Student: Which surface does this 64-residue minibinder cover on its target, a fungal-type protein kinase domain-containing protein from Aspergillus?

The target sequence is: MSLIADDICLTRLWENAQKPGDERAVVRLWGHLLIKHLFPGKDWVVFYKPPPEDCPRQRLDITIEHYNIRDDSVDVDVDVDRMAFCVYEPVAVDPSLQYLDGLTRHAFAVCMAYLLGHPNLSKVYAFTAFGTKFRVWSYSREDEFLVPLFGSVDGSDSRDYVNIHSPEASRINGVVQLMKNECGTHD

The starting binder is: MSRYAAEYFRNLTPEQLKQLIKRLRKLLKRIKSRKNPDEYYIEWLEELIEFVIEVLEEKEEEEE

This is the structural model for those sequences.
């Protein structure tokens, strides 16, 4: 049973994302999946980071933050306590080994910078994706590189990527639940 | 490589960038000391360190 097989809307979006050259279809699919299915709660904020002016449309970065609202009695303490990045290429159909390595290293650099800027976080997660395929990584301050939640440590092997319309994609639910439990289980 | 990550580093303070450079240099030293060091990773780390230093210098100029 694939992640999206029981959802007509996601299945239609996935079918449209199979059309060559339609990057908007891929963006719609990932946006709907992330916002409505994986991280739907009010305390989850999903937003797109625009590409730099000198590098338009090479990669799209999506940031997924959980806002911790702790005490409303005096000052509301609203901090980011969970972060995931989804770094994807909407039109890459058959990416080169060098492209996937670059995608993975971009995710690594972003994770490092984010953790350093948020000293109260100990770990972040990264989704790397091309088209409708993805991998999931974690990164903690003591890690030397991204740690894969599945597949090999090799960031450049497209065979380790999972299509969201495949039986293996259901493992993403376990990853998302892990992320949500870490936010909710402070103790 | 590092150009598309630039905004993430530019959001860091000079002190945070100095901390990042220190961590990256420590990591680079650890990778280089291994029996079969990953030459590609070494080169990538060296390029990343140079980029972060450039961001730091740019921010320190802006403080003037």
């Amino acid at each position: 049973m694939s992640l999206i097989a029981d959802d007509i809307c996601l299945t239609r979006l996935w079918e449209n994302a199979q059309k060559p050259g339609d990057e908007r279809a891929v963006v719609r699919l990932w946006g709907h999946l992330l916002i409505k299915h994986l991280f739907p709660g009010k305390d989850w904020v999903v937003f797109y980071k625009p590409p730099p002016e000198d590098c338009p449309r090479q990669r799209l970065d999506i940031t997924i933050e959980h806002y911790n609202i702790r005490d409303d009695s005096v000052d509301v303490d609203v901090d980011v306590d969970r972060m995931a990045f989804c770094v994807y290429e909407p039109v890459a159909v058959d990416p080169s080994l060098q492209y996937l390595d670059g995608l993975t290293r971009h995710a690594f650099a972003v994770c490092m910078a984010y953790l350093l800027g948020h000293p109260n976080l100990s770990k972040v997660y990264a989704f790397t994706a091309f088209g409708t395929k993805f991998r999931v990584w974690s990164y903690s301050r003591e890690d030397e590189f991204l740690v894969p939640l599945f597949g090999s440590v090799d960031g450049s092997d497209s065979r380790d990527y999972v299509n969201i319309h495949s039986p293996e994609a259901s493992r993403i639910n376990g990853v998302v639940q892990l992320m949500k439990n870490e936010c909710g289980t402070h103790d | 490589m590092s150009r598309y990550a630039a905004e993430y580093f530019r959001n860091l303070t000079p002190e945070q960038l100095k901390q990042l450079i220190k961590r990256l240099r420590k990591l680079l030293k650890r990778i280089k000391s291994r029996k079969n060091p990953d030459e590609y990773y070494i080169e990538w780390l060296e390029e990343l360190i140079e980029f972060v230093i450039e961001v730091l210098e740019e921010k320190e100029e802006e403080e003037e």

Tutor: It covers a largely nonpolar helix face, from the target's Arg105 to Leu116, with charged edges at Lys49 and Asp61 on one side and Glu144 on the other. All structures and binding outcomes here are computed predictions, not assay results. Each mutant is compared with the parent sequence, the best design so far, and only improvements carry forward.

Student: Does L27H+Y41F raise, lower or preserve binding?

Tutor: It lowers predicted binding sharply. In the parent sequence, Leu27 rests against the target's Glu144, while Tyr41 touches Phe108 and Phe145 and hydrogen-bonds to the Glu144 backbone. Phenylalanine lacks the hydroxyl for that bond, and histidine is more polar than leucine. Either could matter, but the mutant cannot be placed reliably.

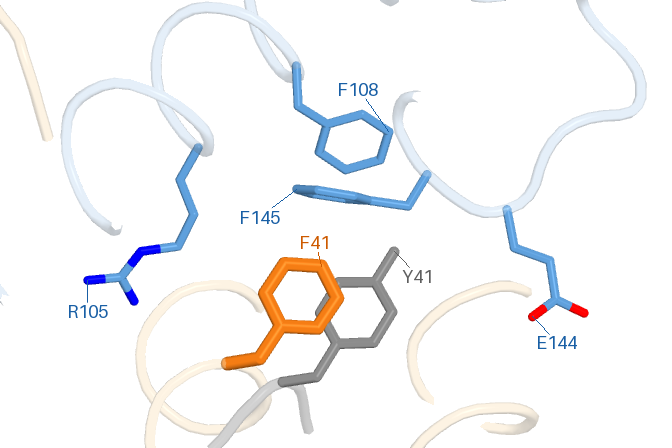
Y41F is shown with the old side chain gray, the new one orange, and target residues Phe108, Glu144 and Phe145 blue. In every panel, a dashed line is a polar contact in that particular model; only those that persist from model to model count as bonds in the text.

Student: Is Y8L+Q16R a poorer binder than the parent sequence?

Tutor: No, it is predicted to be equivalent. Binder Tyr8 contacts the target's Lys49, Phe85 and Val110 and hydrogen-bonds to Asp61; leucine settles against Val110, Ala113 and Tyr114. Binder Arg16 bonds to the backbone of target Leu116, a residue glutamine leaned on. These new contacts may offset the losses.

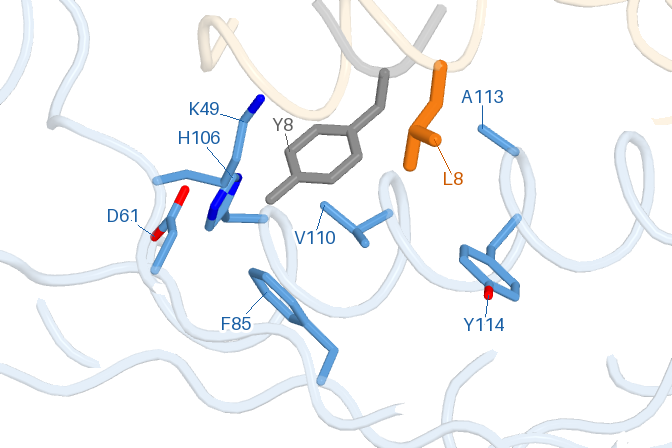
Y8L is shown with target residues Asp61, Val110, Ala113 and Tyr114.

Student: What's the likely effect of L12W+W44L?

Tutor: Likely a large loss in computed binding. Binder Leu12 sits against the target's Ala113 and Leu116, and binder Trp44 covers Arg105 and Phe108. Added bulk could crowd the first site while leucine underfills the second, though no dependable structure emerges to check this.

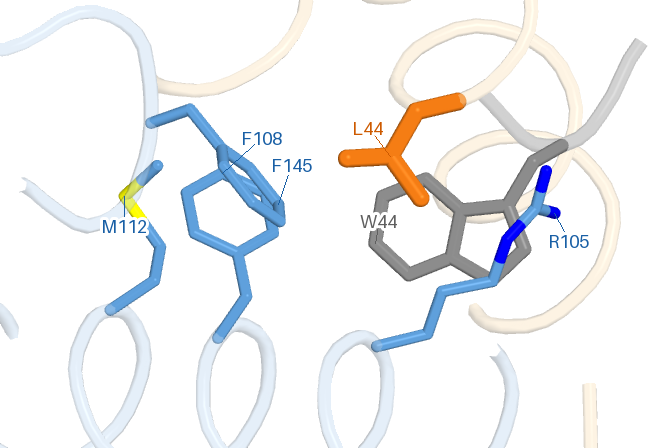
W44L is shown with target residues Arg105 and Phe108.

Student: Does E7Q+Y8K raise, lower or preserve binding?

Tutor: It lowers predicted binding. The mutant's placement is uncertain, but glutamine cannot keep binder Glu7's salt bridge to target Lys49, and replacing Tyr8 with lysine may put a repelling charge near that same residue.

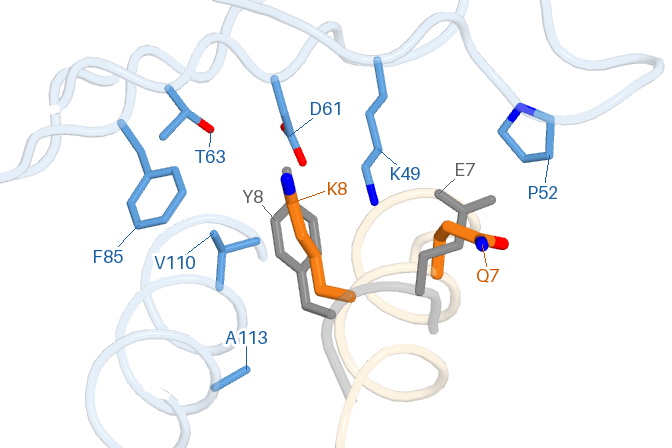
E7Q+Y8K is shown with target residues Lys49, Asp61 and Phe85.

Student: Is Y4Q+Y40S a poorer binder?

Tutor: No, it is predicted to be far better, and it becomes the parent sequence. Binder Tyr4 lies against the target's Arg59 and His106; glutamine meets Pro51, Pro52 and Arg59, bonding to the Arg59 backbone. Binder Tyr40 bonds to target Asp101 and leans on Arg105; serine hydrogen-bonds to Arg105 instead. Smaller polar groups may suit these edges, but neither change can be credited alone.

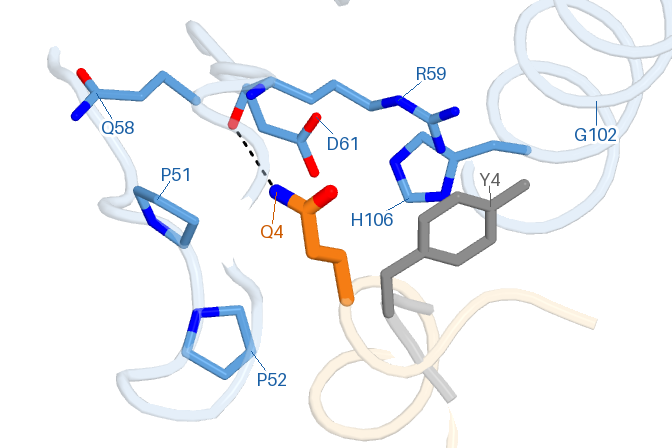
Y4Q is shown with target residues Pro51, Pro52, Arg59 and His106.

Student: What's the likely effect of Y8E+Q16W?

Tutor: A large loss in binding is expected. Binder Glu8 forms a salt bridge with target Arg82 but gives up tyrosine's contacts with Lys49 and Phe85. Binder Trp16 touches target Leu116 and Pro119, without glutamine's bond to the Leu116 backbone. The new contacts apparently fail to compensate.

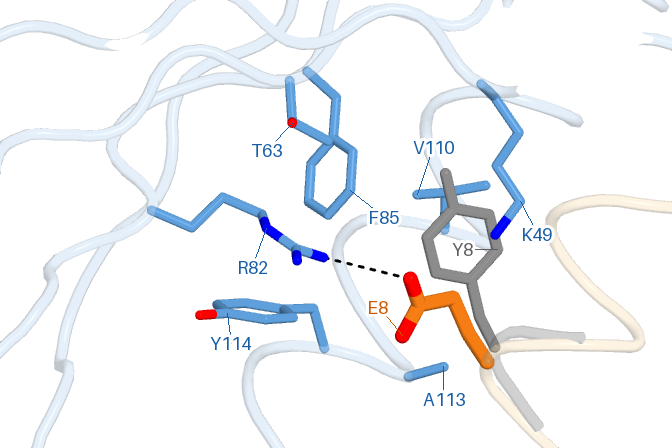
Y8E is shown with target residues Lys49, Arg82, Phe85 and Val110.

Student: Does Y8R+S40V raise, lower or preserve binding?

Tutor: It greatly lowers modelled binding. Binder Arg8 still reaches the target's Phe85 and Val110, but brings charge to that nonpolar patch and loses Lys49. Valine cannot make binder Ser40's hydrogen bond and only grazes target Arg105. Both changes may contribute.

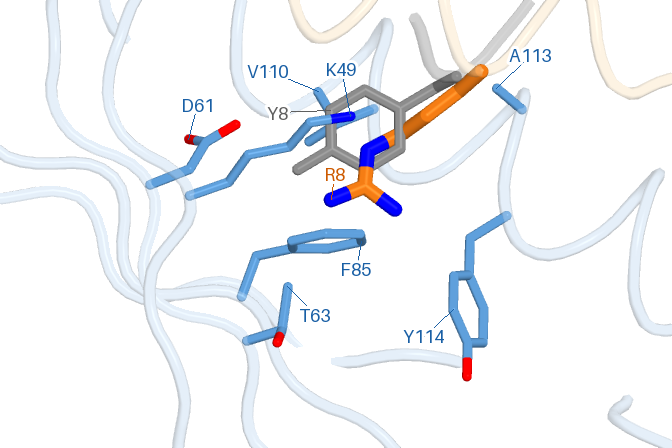
Y8R is shown with target residues Lys49, Phe85 and Val110.

Student: Is Y8N+Q19F a poorer binder than the parent sequence?

Tutor: Yes, it is predicted to be poorer. Short, polar Asn8 in the binder hardly reaches the target's Phe85 and Val110, which tyrosine covers. Binder Phe19 makes fuller contact with target Leu116 than glutamine does, seemingly too little to make up the difference.

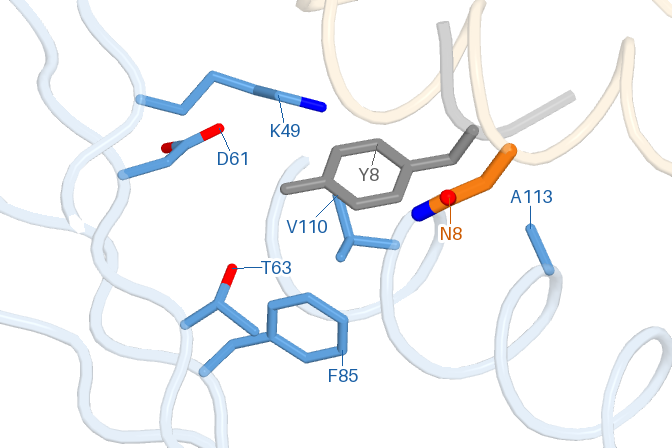
Y8N is shown with target residues Phe85, Val110 and Ala113.

Student: What's the likely effect of L27Y+W44E?

Tutor: Likely a steep fall in predicted binding. Binder position 27 shifts from the target's Glu144 to Phe108 and Phe145. Binder Glu44 pairs with target Arg105 but loses tryptophan's contacts with Phe108 and Ala109, suggesting that a salt bridge is a poor substitute for a broad ring here.

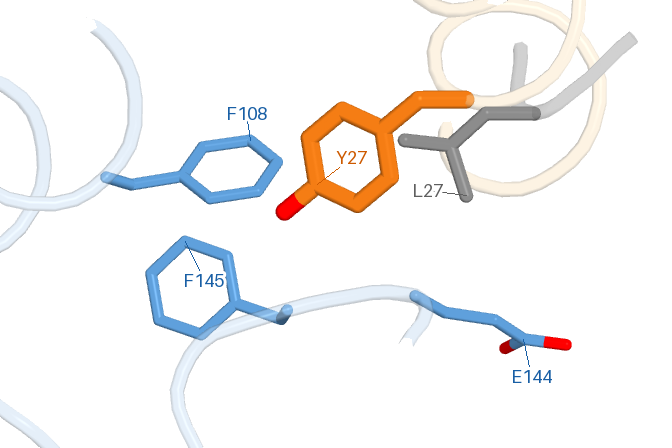
L27Y is shown with target residues Phe108, Glu144 and Phe145.

Student: Does Y8M+R30D raise, lower or preserve binding?

Tutor: It lowers computed binding. Binder Arg30's salt bridge with target Glu144 gives way to two neighbouring negative charges. Binder Met8 leaves the target's Lys49 and Phe85 for Arg82, Ala113 and Tyr114, keeping Val110. That resembles the tolerated leucine, so repulsion is a plausible cause, though it isn't isolated.

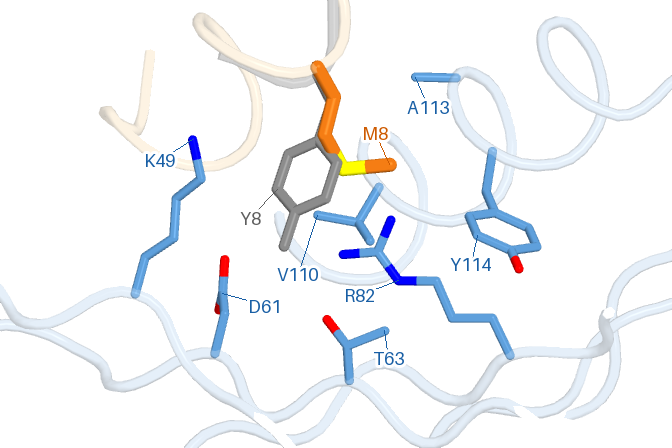
Y8M is shown with target residues Arg82, Val110, Ala113 and Tyr114.

Student: Is Q4M+W44F a poorer binder?

Tutor: No, its predicted binding is about equal. Binder Met4 keeps the target's Pro51, Pro52 and Arg59 without glutamine's hydrogen bond, so that bond may be dispensable. Binder Phe44 loses target Ala109 but still lays a ring against Arg105 and Phe108.

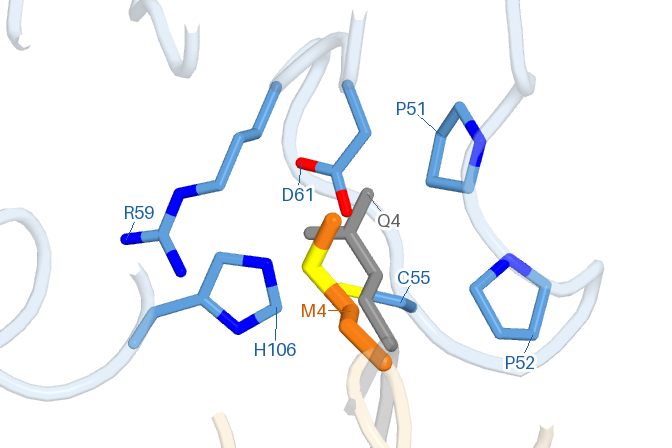
Q4M is shown with target residues Pro51, Pro52 and Arg59.

Student: What's the likely effect of E7Y+L20R?

Tutor: Likely a large loss in modelled binding. Tyrosine removes binder Glu7's charge pairing with target Lys49, and arginine puts a long, charged group where binder Leu20 meets target Leu116. With no trustworthy arrangement for the mutant, both explanations are tentative.

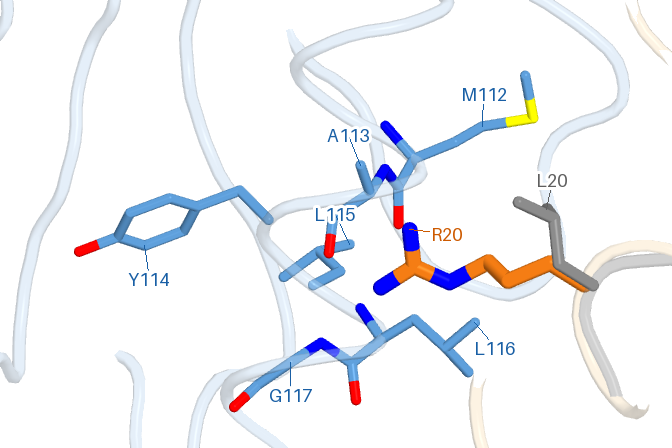
L20R is laid onto the parent sequence's pose beside target residues Met112, Ala113 and Leu116.

Student: Does L20V+L24Y raise, lower or preserve binding?

Tutor: It lowers predicted binding substantially. Binder Val20 still touches target Leu116, and binder Tyr24 adds Phe108 to leucine's contact with Met112. However, the binder's Phe9 loses target Ala109, and its Leu12 loses Leu116. Perhaps the bulkier tyrosine disturbs how the helices sit.

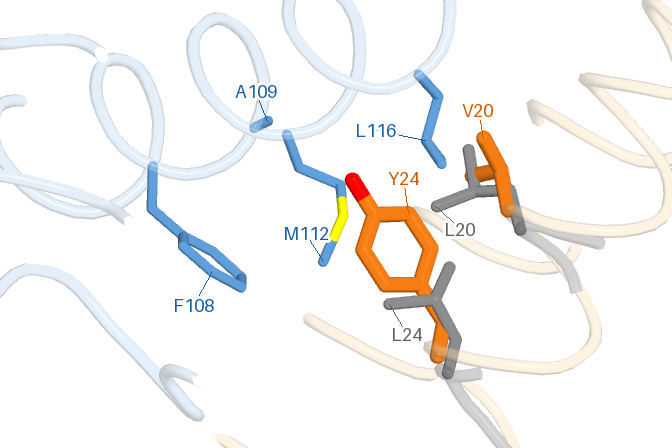
L20V+L24Y is shown with target residues Phe108, Met112 and Leu116.

Student: Is L20G+L27I a poorer binder?

Tutor: No, it is predicted to be better, and it becomes the parent sequence. Binder Gly20 gives up most of leucine's contact with target Leu116, while Ile27 stays against target Glu144. The binder's Arg23 now rests on target Met112 and its Arg30 on Glu144, although its Glu7 loses the salt bridge to Lys49. These mixed shifts don't clearly explain the gain.

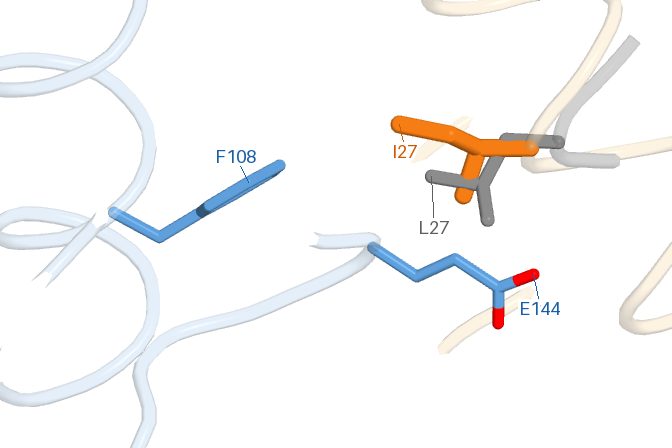
L27I is shown with target residues Phe108 and Glu144.

Student: What's the likely effect of R3K+L48F?

Tutor: Likely no real change in computed binding. Binder Arg3 only brushes target Asp54, and lysine finds no lasting partner. Binder Phe48 reaches target Ala109 more fully than leucine does, but gains and losses elsewhere may cancel out.

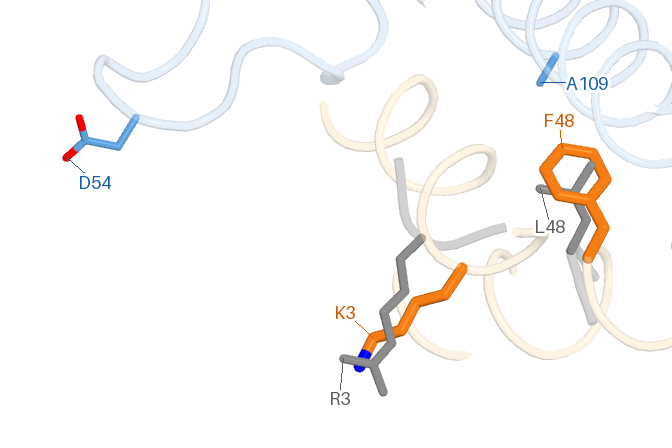
R3K+L48F is shown with target residues Asp54 and Ala109.

Student: Does Q4I+W44Y raise, lower or preserve binding?

Tutor: It preserves predicted binding. Binder Gln4 now lies against the target's Arg59 and His106; isoleucine keeps His106 and meets Lys49, Pro51 and Asp61. Binder Tyr44 loses target Ala109 but covers Arg105 and Phe108 and bonds to the Arg105 backbone, again suggesting that another ring can serve.

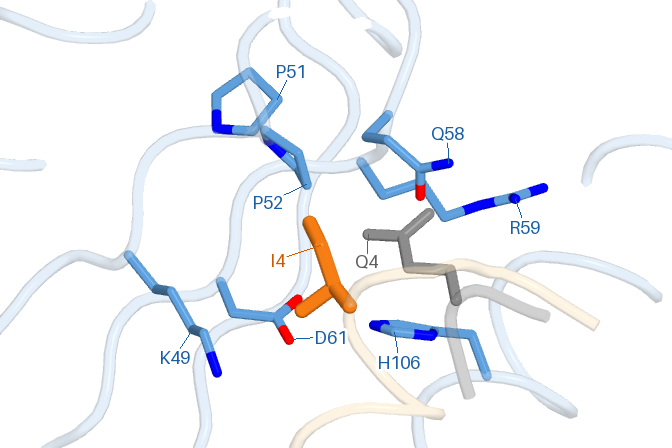
Q4I is shown with target residues Lys49, Pro51, Asp61 and His106.

Student: Is S40E+W44F a poorer binder than the parent sequence?

Tutor: No, it is modelled as equivalent. Binder Glu40 replaces serine's hydrogen bond to target Arg105 with a salt bridge, possibly offset by the negative charge of target Asp101 nearby. Binder Phe44 again keeps Arg105 and Phe108 while losing Ala109.

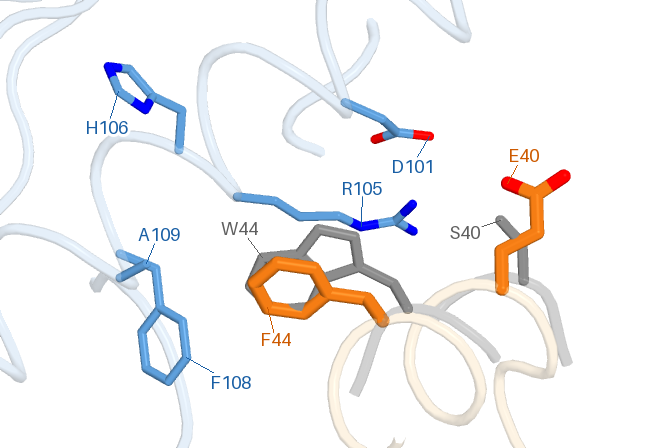
S40E+W44F is shown with target residues Asp101, Arg105 and Phe108.

Student: Which design is best overall?

Tutor: The one carrying Y4Q+L20G+L27I+Y40S, which has a confidently modelled interface and is predicted to bind far better than the start.

Its sequence is: MSRQAAEYFRNLTPEQLKQGIKRLRKILKRIKSRKNPDESYIEWLEELIEFVIEVLEEKEEEEE

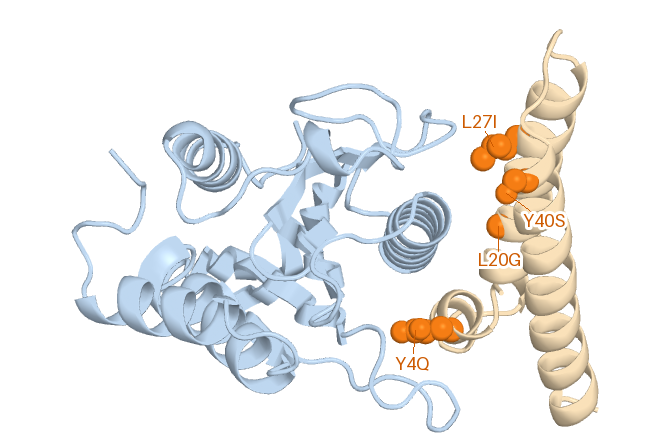
The final complex shows the target pale blue and the binder pale orange, with orange spheres marking side chains that differ from the start.

Student: So what does this target want from a binder?

Tutor: Because the changes come in pairs, lessons about single positions are inferences. The predictions favor an aromatic ring at binder position 44, over the target's Arg105 and Phe108, and tyrosine or perhaps leucine at position 8, against Val110. Between them, the binder's nonpolar Phe9, Leu12 and Leu24 cover target Met112, Ala113 and Leu116. Around target Glu144, they favor the binder's positive Arg30 and Arg34, aliphatic Ile27, and Tyr41 with its bond to the target backbone.

The binder's edges look more forgiving: glutamine, methionine or isoleucine serves at 4, and serine or glutamate at 40. Position 20 can shrink to glycine, at least alongside Ile27. The predictions argue against charged or short polar residues at binder position 8, nonaromatic ones at 44, negative charge at 30, arginine at 20, and rings at 12, 24 or 27.